# Design review: a nanobody against a Rubrobacteraceae cold-shock protein

The target is a cold-shock protein from Rubrobacteraceae.

Target sequence: MADEPAAAEPEAGPEPGRERGRVKWFDAEKGYGFLVRPTGEDLFVHHSEVEGEASDLGPGGEVEYVVGRNDRGPNARSVRLMQ

Starting nanobody, numbered sequentially along the chain: EVQLVESGGGLVQPGGSLRLSCAASGFTWSDYRMSWVRQAPGKGLEWIGEIFPTYDTYYNPSLKSLVTISRDNSKNTLYLQMNSLRAEDTATYYCTADKFTEERPLNTYNYWGQGTTVTVSS

Every structure and binding outcome here comes from prediction, and none from measurement.

## 1. R33->T and F52->L

This mutant shows a predicted loss in affinity. In the parent sequence, which is replaced only when a mutant improves on it, CDR1 R33 hydrogen-bonds to the backbone of target K30, and CDR2 F52 rests against target Y32, F44 and H46. The mutant cannot be placed reliably. Leucine may fit that aromatic cluster less well, though either substitution could be responsible.

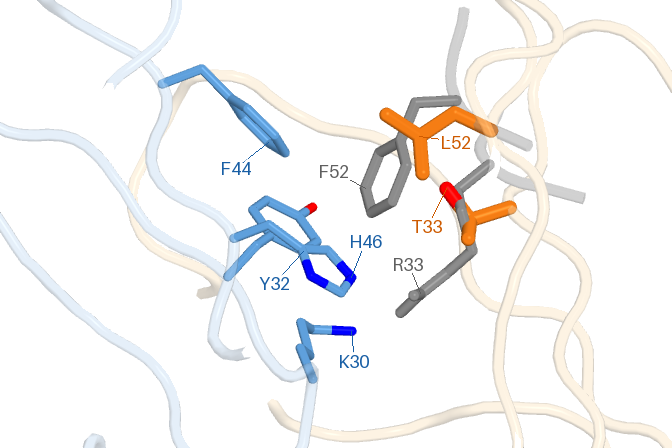
F52->L and R33->T near target K30, Y32, F44 and H46, with old side chains gray, new ones orange and target residues blue. Here and below, any dashes link polar atoms that lie close in one sampled model; the description keeps to bonds found in a majority of the models.

## 2. F52->N and Y58->H

The modelled complex bearing these substitutions is likely far looser than the parent's. Binder F52 and Y58 both lie against target F44 and H46, and no dependable pose remains once they change. Smaller, more polar side chains probably cover those rings poorly.

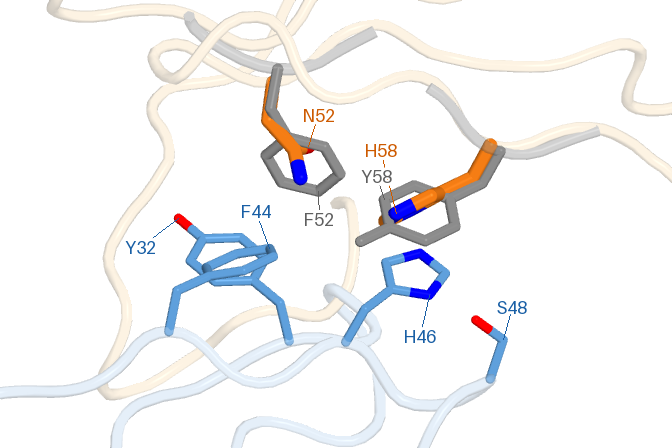
F52->N and Y58->H overlaid on the parent pose, with target Y32, F44, H46 and S48.

## 3. E103->G

For E103->G, predicted binding is much lower. CDR3 E103 only grazes target W25, so its contacts do not explain why the mutant's position becomes uncertain. Glycine may loosen the loop that presents binder E102, R104 and P105 to that tryptophan.

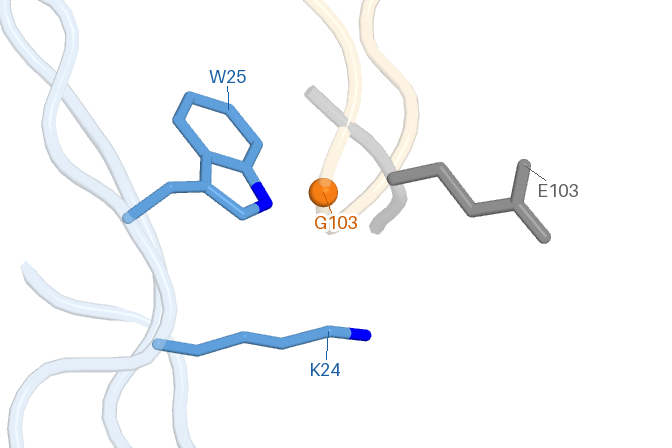
E103->G overlaid on the parent pose, with target K24 and W25.

## 4. R104->W

Mutant R104->W shows a large computed loss in affinity. CDR3 R104 lies against target W25, whereas the mutant has no clear binding mode. A flexible arginine can settle along an indole ring, and a rigid, bulky tryptophan may not fit the same space.

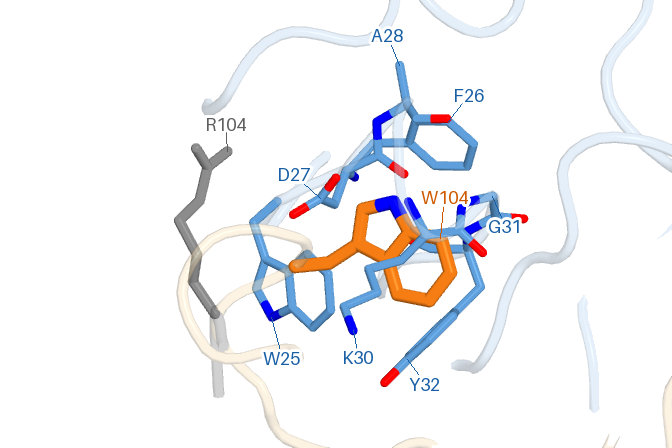
R104->W overlaid on the parent pose, with target W25, D27, K30 and their neighbors.

## 5. Y58->W and T108->Q

With this pair, the complex is expected to be far looser. Binder Y58 sits against target F44 and H46, while CDR3 T108 just reaches target K30. Neither replacement can be located with confidence. Crowding by the larger ring at 58 is plausible, but its effect is not isolated.

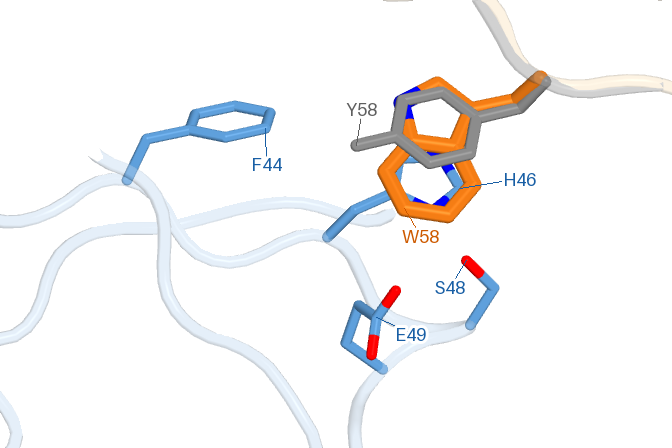
Y58->W overlaid on the parent pose, with target F44, H46, S48 and E49.

## 6. E50->L

For E50->L, modelled binding is much lower. CDR2 E50 hydrogen-bonds to target H46, which a leucine side chain cannot do, and the mutant finds no convincing pose. This single substitution suggests that the histidine needs a polar partner alongside its aromatic neighbors.

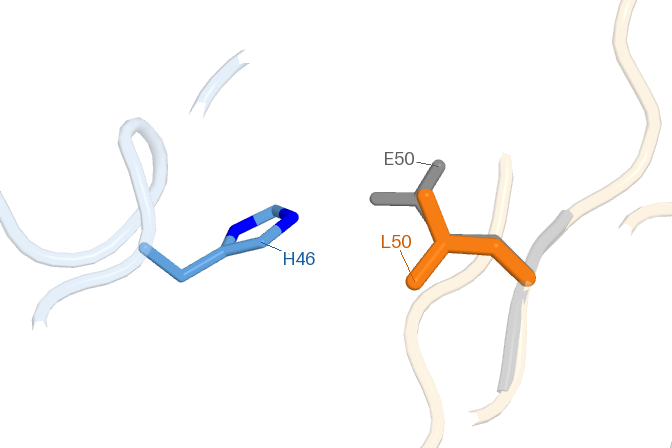
E50->L overlaid on the parent pose, with target H46.

## 7. W29->F and T54->K

This mutant shows a predicted gain in affinity. Binder position 29 makes no consistent target contact with either ring. In CDR2, T54 brushes target N70 and R72, and K54 brushes target R72 and G73.

The clearer changes lie elsewhere. Framework W47 now meets target H46 and H47, binder Y55 meets target F34, and binder E102 is no longer close to the like charge of target D42. A small shift in seating may explain the gain, although neither substitution can be credited alone. Both enter the parent sequence.

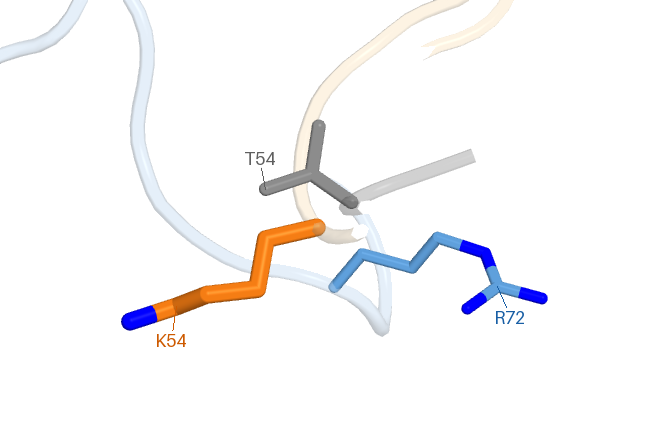
T54->K beside target R72.

## 8. T101->V and T108->R

The predicted complex bearing these substitutions is likely far looser than the new parent's. In that parent, binder T101 hydrogen-bonds through its backbone to target Y32, and binder T108 hydrogen-bonds to target K30. The mutant's contacts are unresolved. Valine retains the backbone groups but drops a hydroxyl that may support the loop, while arginine may repel the target lysine.

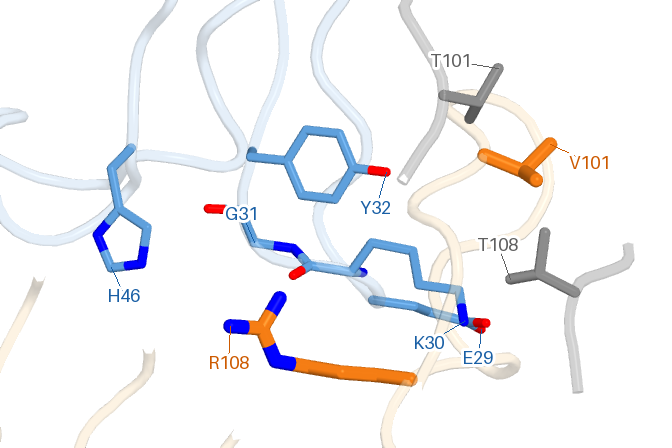
T108->R and T101->V overlaid on the parent pose, with target E29, K30 and Y32.

## 9. E50->W and D98->Y

For this pair, computed binding is much lower. Binder E50 touches and hydrogen-bonds to target H46, and CDR3 D98 forms a salt bridge with target K30. With bulky aromatics replacing both carboxylates, no reliable pose emerges, perhaps through both crowding and lost polar pairing.

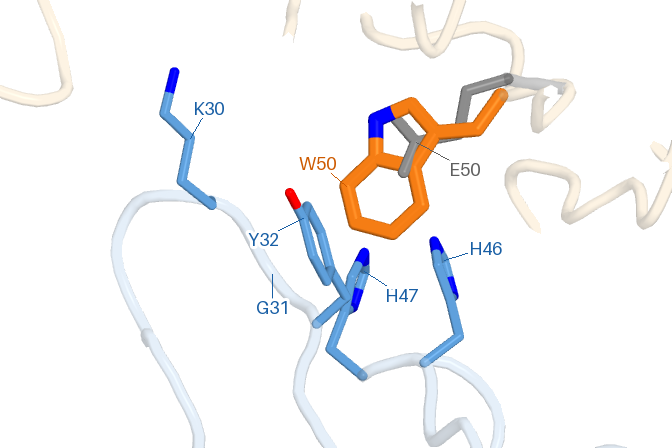
E50->W overlaid on the parent pose, with target K30, Y32, H46 and H47.

## 10. F52->V and F100->N

This mutant shows a large predicted loss in affinity. Binder F52 contacts target Y32, F44 and H46, and CDR3 F100 contacts target Y32, F34 and F44. The mutant does not dock convincingly, probably because valine and asparagine leave much of this aromatic face uncovered.

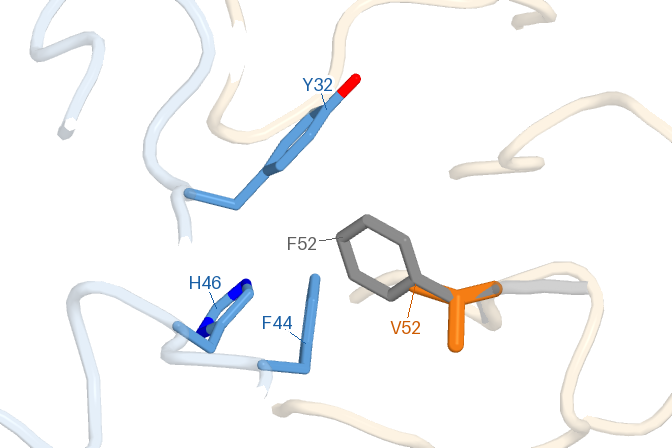
F52->V overlaid on the parent pose, with target Y32, F44 and H46.

## 11. E50->S and T101->M

The complex with these substitutions is expected to be far looser, and its geometry is uncertain. Serine may be too short to reproduce the hydrogen bond from binder E50 to target H46. Methionine may also crowd the spot where the backbone of binder T101 bonds to target Y32.

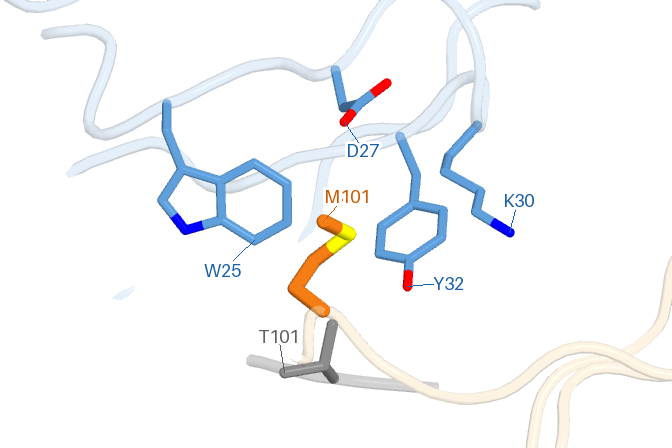
T101->M overlaid on the parent pose, with target W25, D27, K30 and Y32.

## 12. R33->V and N110->K

For this pair, predicted binding is higher. Binder R33 bonds to the backbone of target K30 and leans on target Y32, whereas V33 only skims that tyrosine. CDR3 N110 hydrogen-bonds to target K30, whereas K110 lightly touches target E29. Binder T108 trades its hydrogen bond to target K30 for packing.

Since hydrogen bonds are lost, the contacts do not readily explain the gain. Removing a positive charge near target K30, or adding one near target E29, may help. The result also makes F52->L the likelier culprit in mutant 1. Both R33->V and N110->K join the parent sequence.

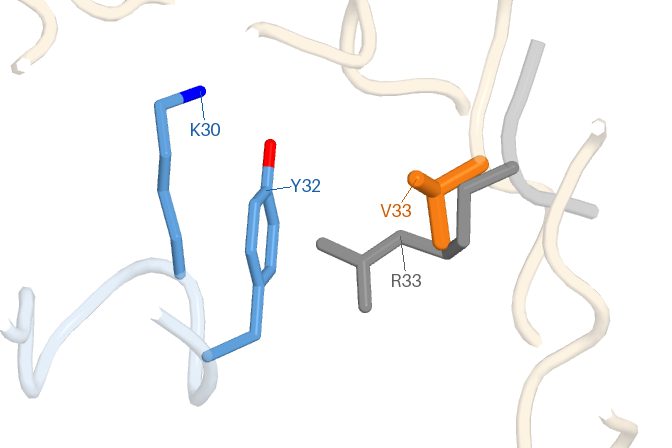
R33->V beside target K30 and Y32.

## 13. K54->D and Y58->S

This mutant shows a large modelled loss in affinity. Binder K54 has only glancing contact with target R72, while binder Y58 covers target F44 and H46. The mutant lacks a trustworthy pose. Aspartate should in principle suit a nearby arginine, so the missing ring is the more plausible cause.

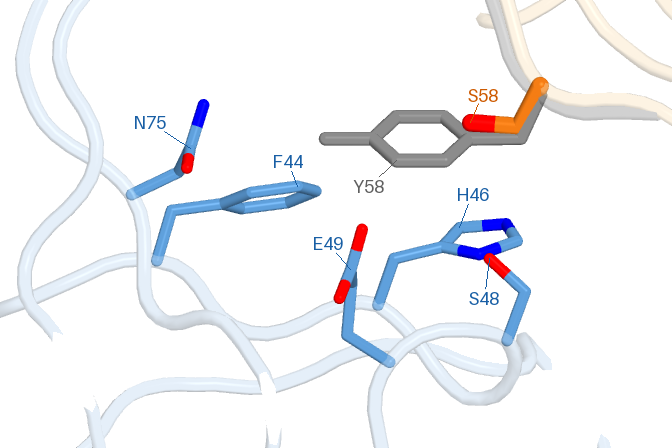
Y58->S overlaid on the parent pose, with target F44, H46, S48 and N75.

## 14. Y55->G

The modelled complex bearing Y55->G is likely tighter than the parent's. CDR2 Y55 rests on target F44 in the parent, while G55 just reaches target D71. Binder D56 gives up its hydrogen bond to target N70 and settles against target R72. Binder Y58 gains a hydrogen bond to target N70, and binder T108 gains one to target E29, while binder F100 leaves target F34 and F44.

Glycine's small size or backbone freedom may let CDR2 sit better against the target's N70 to R72 loop. The substitution is carried forward.

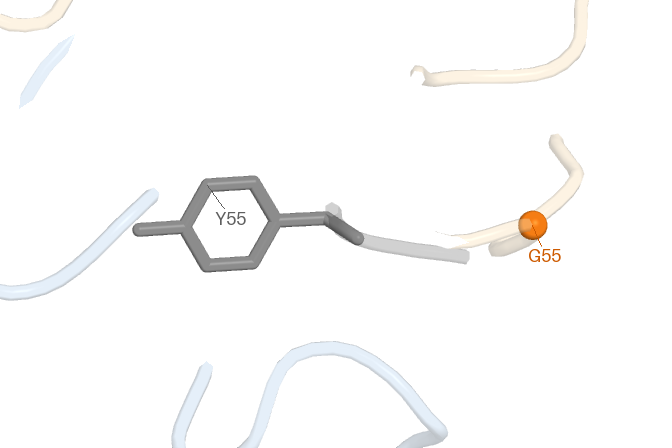
Y55->G, with the previous binder overlaid on the new pose and no target residue near enough to draw.

## 15. L106->T and N107->Y

For this pair, computed binding is much lower. Neither CDR3 residue touches the target consistently in the parent sequence, yet the mutant cannot be positioned reliably. Contacts offer no explanation, though a change in loop shape is possible.

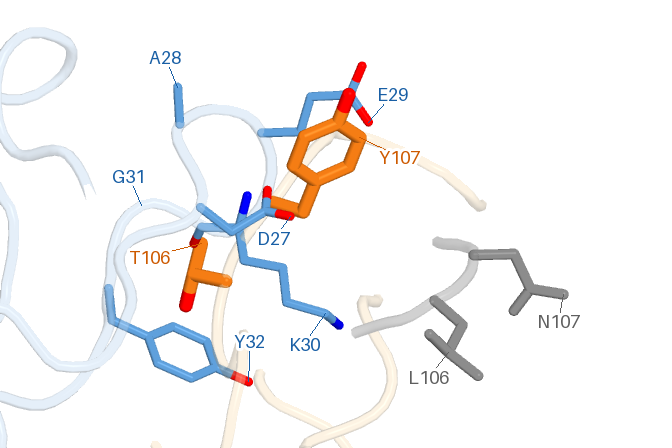
N107->Y and L106->T overlaid on the parent pose, with target D27 through Y32.

## 16. D98->T and E103->D

This mutant shows a large predicted loss in affinity. Threonine cannot keep the salt bridge from binder D98 to target K30, and aspartate shortens binder E103 at the edge of target W25. No clear pose remains. The lost charge pair is an obvious suspect, but mutant 3 shows that position 103 can matter alone.

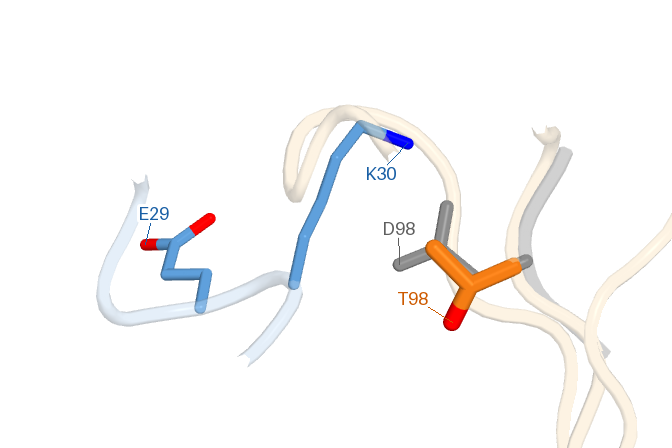
D98->T overlaid on the parent pose, with target E29 and K30.

## What the predictions favor

The best design is mutant 14, which carries W29->F, R33->V, T54->K, Y55->G and N110->K. Its predicted binding is far better than the starting design's, and its interface is modelled with moderate confidence.

Final sequence: EVQLVESGGGLVQPGGSLRLSCAASGFTFSDYVMSWVRQAPGKGLEWIGEIFPKGDTYYNPSLKSLVTISRDNSKNTLYLQMNSLRAEDTATYYCTADKFTEERPLNTYKYWGQGTTVTVSS

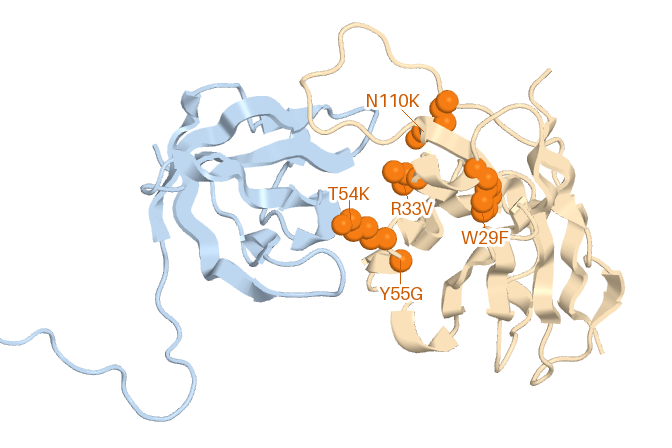
The final complex, with the target pale blue, the binder pale orange and side chains that differ from the start as orange spheres.

The predictions favor a binder that covers target Y32, F44 and H46 with aromatic rings, supplied here by W47, F52, Y58 and F100. They also favor two acidic partners: binder E50 for target H46, and binder D98 for target K30. Of these six positions, only 50 is tested alone.

In CDR3, the backbones of K99, T101 and E102 hydrogen-bond to target K30, Y32 and W25, respectively. Binder R104 and P105 lie against target W25, with the arginine also bonding to the backbone of target K24, and the binder's small, polar T108 meets target E29 and K30.

Predicted gains come from around this core: glycine at binder position 55, V33 together with K110, and F29 together with K54. The models argue against leucine or tryptophan at 50, resizing the rings at 52, 58 and 100, removing the charge at 98, and tryptophan at 104. They also favor keeping binder E103 and the L106 and N107 pair, which contact the target little but may hold CDR3 in shape.